# Binding a YdeI/OmpD-associated protein

A tyrosine sits on a target helix amid lysines and hydrophobic side chains, at the site where a 92-residue minibinder was placed. The target is a Bacteroidota bacteriocin-protection protein of the YdeI/OmpD-associated family, possibly a single domain of it.

Target: MNKEEIEHFYPETKQHWREWLANNHLHKNAVWLIHFKKNSGKPSVAWTDAVDEALCFGWIDSKAVTIDTDSYKQFYTKRKPKSTWSQVNKDKVERLIADGKMKEAGLKCIEIAKQNGSWTILDCIDALEIPKELELAFASNDGSKEKFEALSKSKRKLMLYNLMVAKTEVTKSKRIAEILELIK

Starting binder: GEKRVSPYLELEISEDEEGFILKATVYDKGGEPVYTAYIRIKSEEKLDRFVKDLEEFAEMLEEVYKSTGMEIGEEYMVELYKEAIEELEEEN

In silico complex, binder last:
């Protein structure tokens, strides 16, 4: 399939979206989902329902693009193995499993995330856990840990997120240096 | 006045005889407001600090969004904005 040729799909109900996913989730890599806003008067799957159905099949939403005053399109793709899991999405999955809606593809995404650490990384960030590499950097720079801890909780979470999702050691080292420079 | 600080955060300041009201609105990617907070602030100095803090947070978040290849999920991005705003509410 040509990567530049992305299907546009307009589901009027969550069942129409679920049927598309059931038929396509293994063989398609992406789709633009057309949504009409509530006050347009046109039938449209609710955004929250669309996200729930995607979770069932191991798919995830991302960027949205406005079409006009009454409509927008939302990009959906297969969830990447190292995609992070928020508590909101964990709560959704727990409910979807209890309701019998989760499919094998969705459950496999959870299993992969648990095996590679992506399932718990946001929990660690929310707890403000300092990764080993950053602890070592603080130990080598007198007073730096205290300055980091004096930052607001939200700023610390964001710095920790940026560091902990780095894919290479070079990037990780760069981001540690940036943290040390900012708190200097 | 009002200012869109990022694609996801809008700040609006109004003034009355008791001081200022900072309205912070968080939007989803579709442009729908998903969280709104009203913070009553008595001093201009504190207002300026709160606005600066939110602007700096929004700038940091945008840099992280770009650096992670836009993989930070929309729901988590919204939660981070909410937490930043709530932190200011609790300080106030």
């Amino acid at each position: 399939m040509n990567k530049e040729e992305i299907e546009h799909f307009y589901p009027e109900t969550k069942q129409h979206w679920r049927e598309w996913l059931a038929n396509n989730h293994l063989h398609k890599n992406a789709v633009w989902l057309i949504h009409f806003k509530k006050n347009s008067g046109k039938p449209s799957v609710a955004w929250t329902d669309a996200v729930d159905e995607a979770l069932c099949f191991g798919w995830i939403d991302s960027k949205a693009v406005t079409i006009d005053t009454d409509s927008y399109k939302q990009f959906y793709t297969k969830r990447k193995p190292k995609s992070t899991w928020s508590q909101v999405n964990k709560d959704k999955v727990e409910r979807l499993i209890a309701d019998g809606k989760m499919k094998e593809a969705g459950l496999k995404c959870i299993e992969i995330a648990k095996q590679n650490g992506s399932w718990t990384i946001l929990d660690c960030i929310d707890a403000l856990e300092i990764p080993k590499e950053l602890e070592l950097a603080f130990a080598s720079n007198d007073g730096s840990k205290e300055k980091f801890e004096a930052l607001s909780k939200s700023k610390r979470k964001l710095m920790l997120y940026n560091l902990m999702v780095a894919k290479t050691e070079v990037t990780k080292s760069k981001r540690i240096a940036e943290i040390l420079e900012l708190i200097k | 006045g009002e200012k869109r600080v990022s694609p996801y955060l809008e700040l609006e300041i109004s003034e009355d005889e008791e001081g200022f009201i900072l309205k912070a609105t968080v939007y989803d990617k579709g442009g729908e407001p998903v969280y709104t907070a009203y913070i009553r602030i008595k001093s201009e100095e504190k207002l300026d600090r709160f606005v600066k803090d939110l602007e700096e947070f929004a700038e940091m978040l945008e840099e992280v969004y770009k650096s992670t290849g836009m993989e930070i999920g929309e729901e988590y991005m919204v939660e981070l904005y909410k937490e930043a705003i709530e932190e200011l509410e609790e300080e106030n």

All structures and outcomes came from computation, not experiment. Each candidate carried swaps in the binder and was compared with the reference, the best design up to that point.

## 1. Lys66Glu/Glu86Lys

Lys66 in binder helix 1 and Glu86 in helix 2 had no steady target contact. Reversing their charges left predicted binding about the same. Neither replacement engaged the target, probably explaining the indifference.

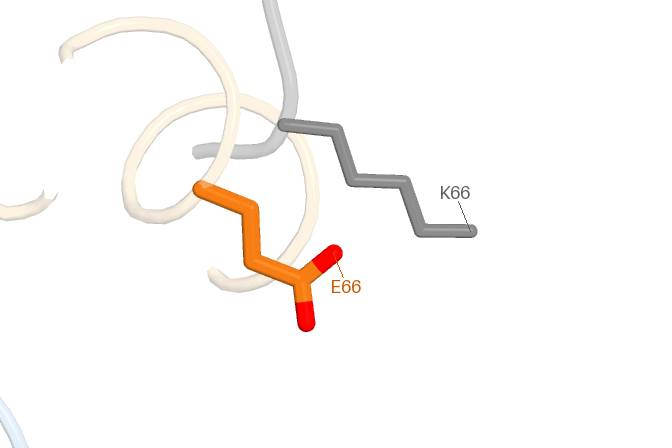
Lys66Glu, with the old side chain gray, the new orange, and no target residue (otherwise blue) near enough to draw. Here and below, any dashes link polar atoms that lie close in one sampled model; the text counts only contacts that most of the models share.

## 2. Glu71Ile/Glu87Gln

Loop residue Glu71 formed salt bridges with target Lys80 and Lys167. Glu87 lay against target Ser152 and Lys153, hydrogen-bonding to Ser154 and the Lys153–Ser154 backbone. The modelled interaction got weaker. Ile71 only grazed the target and Gln87 kept just Ser152, so either loss could have contributed.

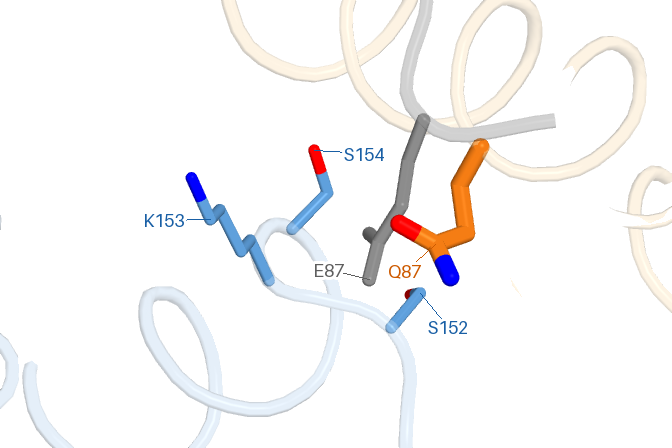
Glu87Gln beside target Ser152, Lys153 and Ser154.

## 3. Gly30Gln/Glu56Tyr

Loop residue Gly30 brushed target Lys37 and Tyr72, while Glu56 in helix 1 paired with target Lys155. These swaps were predicted to impair binding severely. No reliable pose emerged, leaving the cause unresolved.

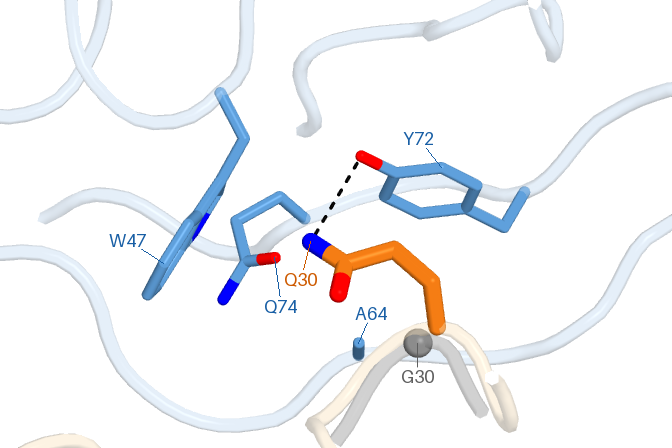
Gly30Gln with target Trp47, Ala64, Tyr72 and Gln74.

## 4. Ser67Trp/Glu83Tyr

Ser67 in helix 1 hydrogen-bonded to target Asn162 and Arg175, and Glu83 in helix 2 paired with target Lys157. This candidate came out far behind in the prediction. It could not be placed confidently, though crowding by the aromatic rings was one possible reason.

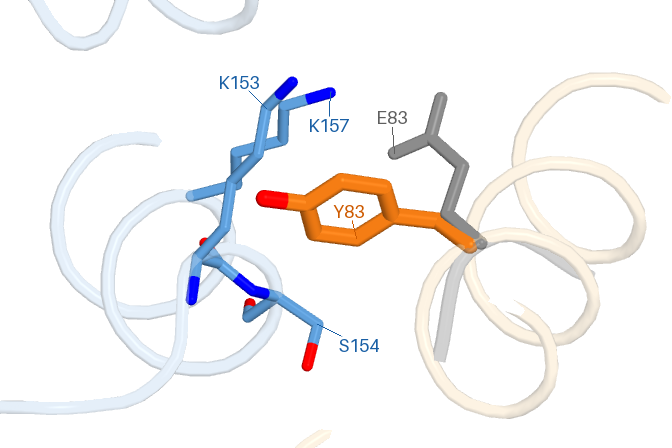
Glu83Tyr, overlaid on the earlier pose, near target Lys153, Ser154 and Lys157.

## 5. Glu74Val/Glu87Arg

Glu74 in helix 2 sat near the like-charged target Asp61, and Glu87 bonded to the target's Lys153–Ser154 segment. The swaps were expected to reduce affinity. Val74 made no lasting contact and Arg87 retained only Ser152. Any relief from repulsion apparently fell short of the losses.

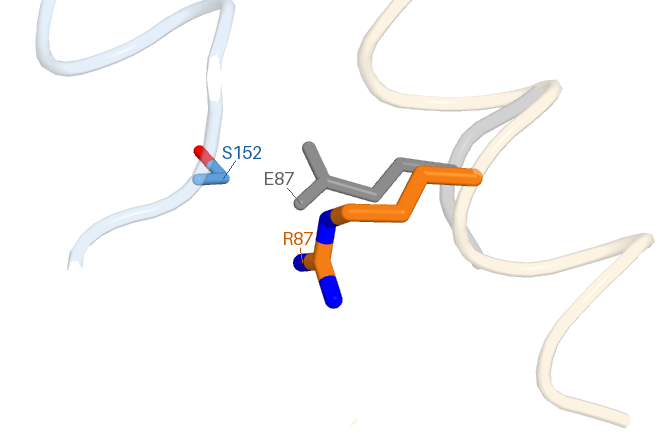
Glu87Arg near target Ser152, with the old binder overlaid on the new pose.

## 6. Glu32Asn/Glu87His

Loop residue Glu32 skimmed target Lys37, while Glu87 held target Lys153 and Ser154. Predicted binding declined. Asn32 grazed target Tyr72, and His87 kept only Ser152. The missing hydrogen bonds may have mattered, as may salt bridges lost from binder Glu56 and Glu71.

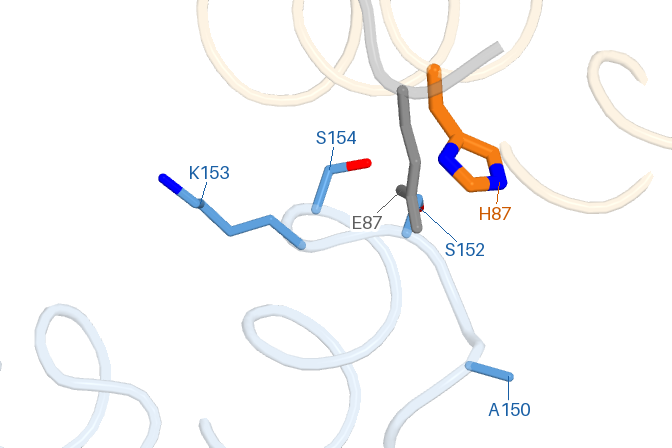
His87 replacing glutamate near target Ser152, Lys153 and Ser154.

## 7. Glu71Ser/Glu75Tyr

Glu71 paired with target Lys80 and Lys167, and Glu75 in helix 2 with target Lys92. The prediction came out roughly level. Ser71 disengaged, but Tyr75 settled against target Trp47, Val88 and Lys92, hydrogen-bonding to Lys92 and Asp61. The ring's contacts perhaps offset the lost salt bridges.

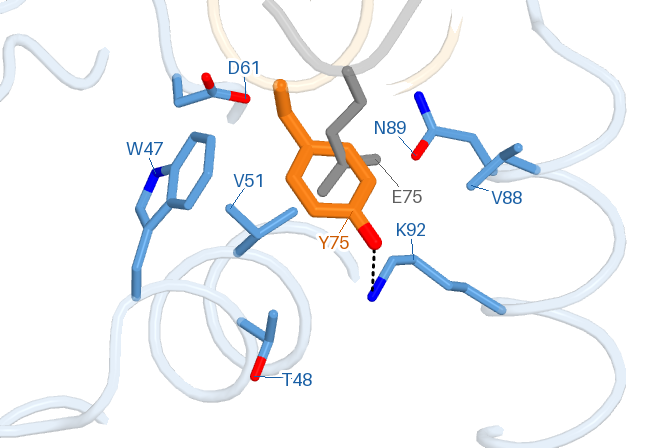
Glu75Tyr among target Trp47, Asp61, Val88 and Lys92.

## 8. Glu71Ala/Glu75Pro

The same lysine-pairing glutamates became alanine and proline. The modelled interaction weakened. Ala71 made a backbone hydrogen bond to target Tyr161, but Pro75 merely brushed target Asn89. Unlike tyrosine, proline seemingly offered little compensation, and it may have strained the helix.

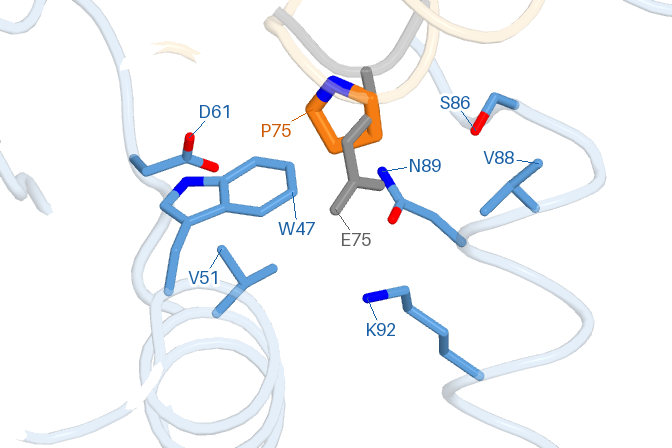
Glu75Pro near target Trp47, Asn89 and Lys92.

## 9. Ile72Leu/Tyr76Thr

Loop residue Ile72 and helix 2's Tyr76 both rested on target Tyr161, with Tyr76 also reaching target Leu122 and Asp126. This candidate fell behind in the prediction. Leu72 preserved its contact while Thr76 hardly reached the target, making the missing ring the likelier cause.

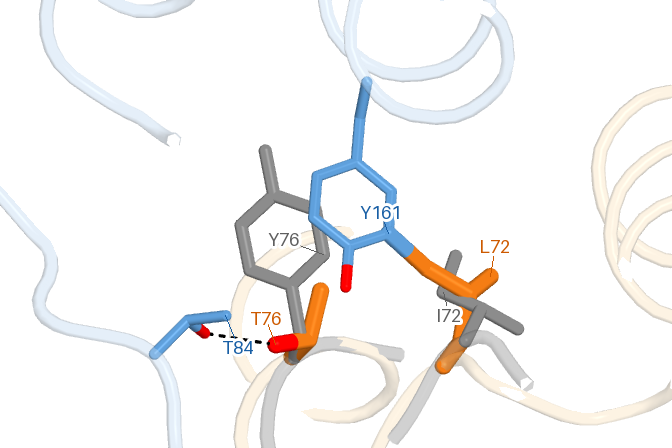
Ile72Leu/Tyr76Thr near target Thr84 and Tyr161, with the old binder overlaid on the new pose.

## 10. Glu79Lys/Glu87Arg

Glu79 in helix 2 grazed target Val88, and Glu87 bonded to target Lys153 and Ser154. Expected affinity scarcely changed. Arg87 again kept only Ser152, but Lys79 paired with target Asp126, despite nearing target Lys157. That bridge and new backbone bonds to Ser154 may have compensated.

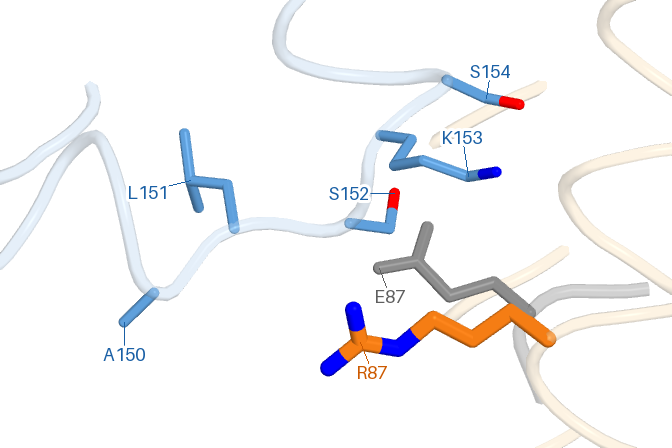
Glu87Arg alongside target Ser152, Lys153 and Ser154.

## 11. Tyr76Ile/Glu87Asp

Tyr76 covered target Leu122 and Tyr161, while Glu87 reached the target's Lys153–Ser154 backbone. The swaps were predicted to impair binding. The pose shifted, Ile76 made only glancing contacts, and Asp87 traded the backbone bonds for a salt bridge to target Lys157. Both replacements may have been too short.

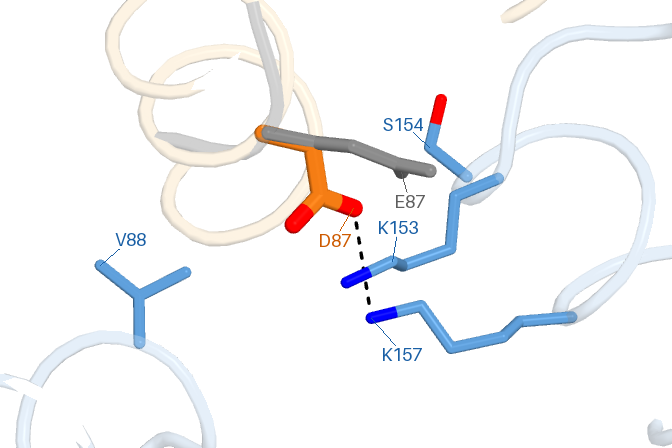
Glu87Asp near target Lys153, Ser154 and Lys157, with the old binder overlaid on the new pose.

## 12. Gly73Ser/Leu80Ile

Loop residue Gly73 had no stable contact, and Leu80 in helix 2 only skimmed target Leu158. The modelled interaction got stronger, and this candidate became the reference. Ser73 nestled against target Ile60, Ile80 made no steady contact, and binder Glu74 gained a backbone hydrogen bond to target Asp61. A closer fit along that strand plausibly helped, although neither swap was tested alone.

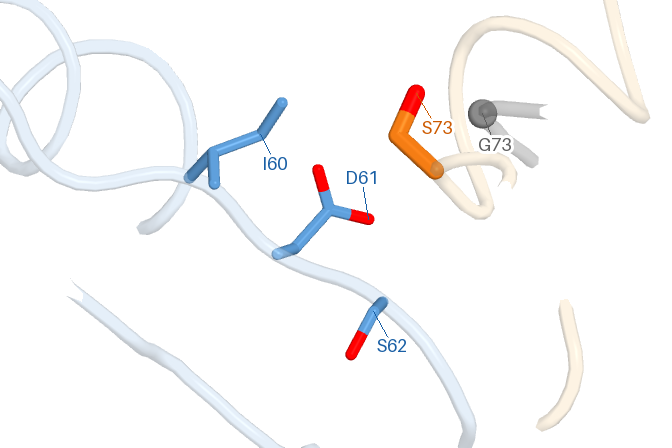
Gly73Ser beside target Ile60, Asp61 and Ser62.

## 13. Met60Phe/Leu61Phe

In helix 1, Met60 lay across target Lys155, Leu158 and Met159, and Leu61 touched Leu158. The phenylalanines were expected to reduce affinity. They kept those partners and Phe60 added target Leu182, but the pose moved, breaking contacts from binder Glu56, Val64 and Ser67. The rings were probably too bulky together.

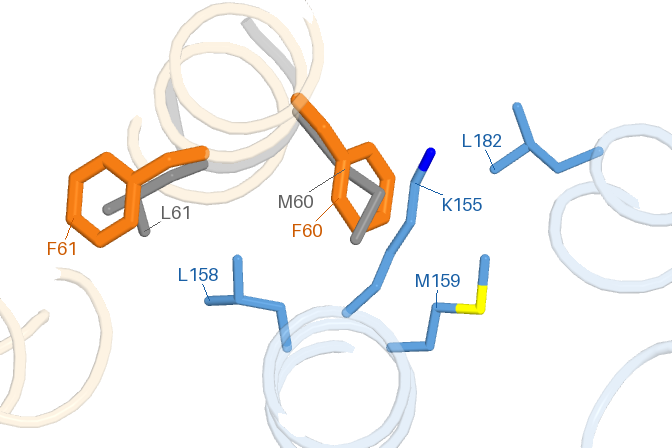
Met60Phe/Leu61Phe against target Lys155, Leu158, Met159 and Leu182.

## 14. Lys29Pro/Glu83Asp

Loop residue Lys29 touched target Ala64, while Glu83 paired with target Lys157 but lay near the like-charged Asp126. This candidate came out far ahead in the prediction and became the reference. Pro29 fitted against target Trp47, Ala64 and Tyr72, whereas Asp83 only brushed target Ser154. Proline's rigid ring likely suited the aromatic patch, though eased repulsion at position 83 could also have contributed.

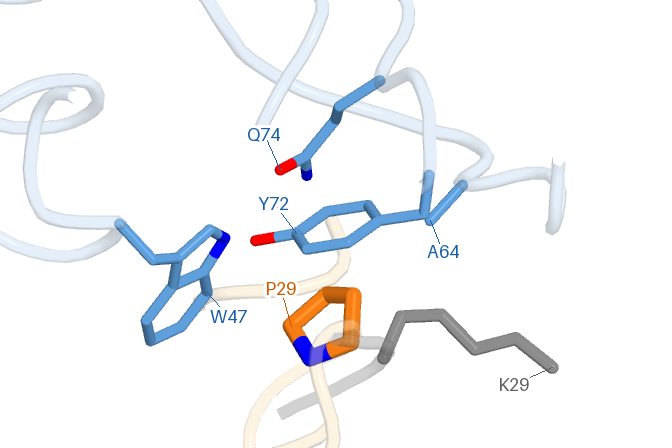
Lys29Pro among target Trp47, Ala64, Tyr72 and Gln74.

## 15. Val64Ser/Ile72Gln

Val64 in helix 1 contacted target Leu158, Tyr161 and Asn162, and Ile72 leaned on Tyr161. Predicted binding suffered. Ser64 hydrogen-bonded to Asn162 and Gln72 to Tyr161, but these bonds apparently could not replace the hydrophobic packing.

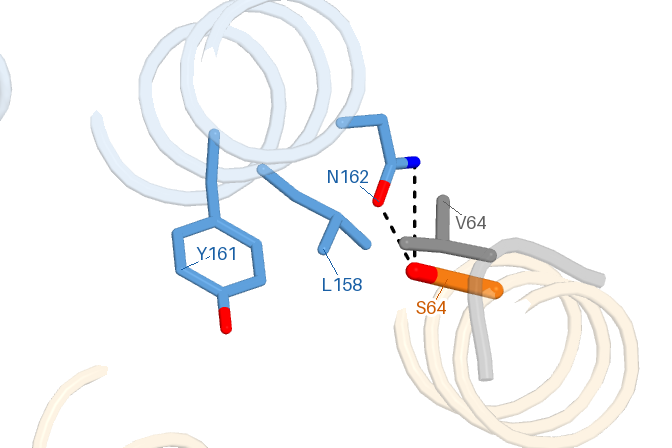
Val64Ser facing target Leu158, Tyr161 and Asn162.

## 16. Glu32Trp/Glu74Asp

Glu32 rested on target Lys38, while Glu74 touched target Lys63 and made a backbone bond to Asp61. The modelled interaction held about steady. Trp32 stayed on Lys38. Asp74 added hydrogen bonds to target Ala64 and Gln74, perhaps offset by repulsion from Asp61.

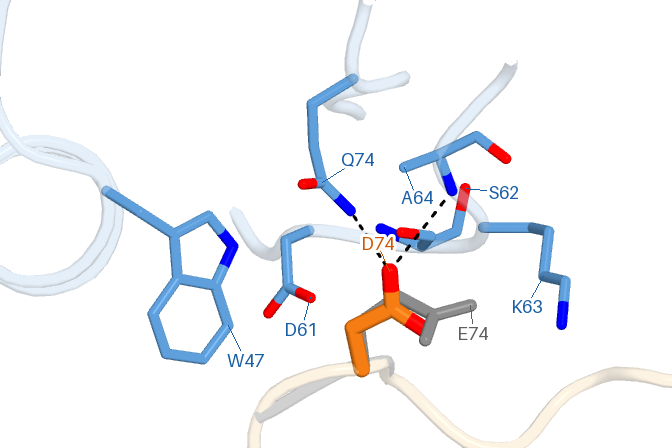
Glu74Asp near target Asp61, Lys63, Ala64 and Gln74.

## What the target wants

Candidate 14 was the best overall, carrying Lys29Pro/Gly73Ser/Leu80Ile/Glu83Asp and predicted to bind far better than the start.

Final binder: GEKRVSPYLELEISEDEEGFILKATVYDPGGEPVYTAYIRIKSEEKLDRFVKDLEEFAEMLEEVYKSTGMEISEEYMVEIYKDAIEELEEEN

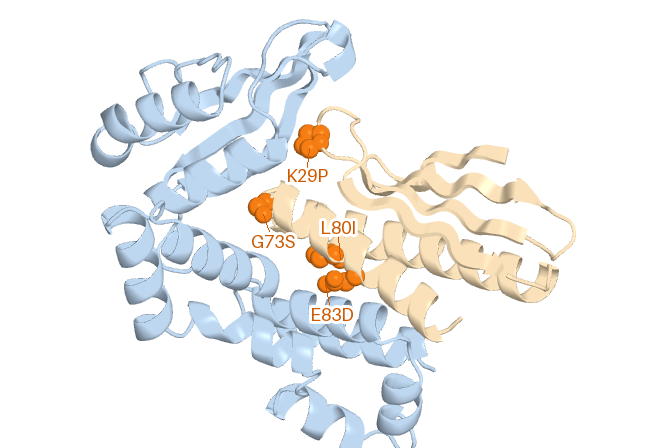
The final complex, with the target pale blue, the binder pale orange and the changed side chains as orange spheres.

The predictions favored hydrophobic cover for target Leu158, Met159 and Tyr161, supplied by binder Phe57, Met60, Leu61, Val64 and Ile72, with aromatic Tyr76 spanning target Tyr161 and Leu122. They also favored designs with proline at binder position 29, against target Trp47 and Tyr72, and serine at 73, against target Ile60.

Among the binder's polar residues, Glu56 and Glu75 met target Lys155 and Lys92. Only glutamate, of the residues tried at 87, kept the bonds to the target's Lys153–Ser154 backbone.

The predictions disfavored candidates with smaller residues at binder position 76, paired phenylalanines at 60 and 61, polar residues at 64 and 72, or proline at 75. Gly30Gln/Glu56Tyr and Ser67Trp/Glu83Tyr fared worst. Because every swap came with a partner, these single-position preferences remained inferences.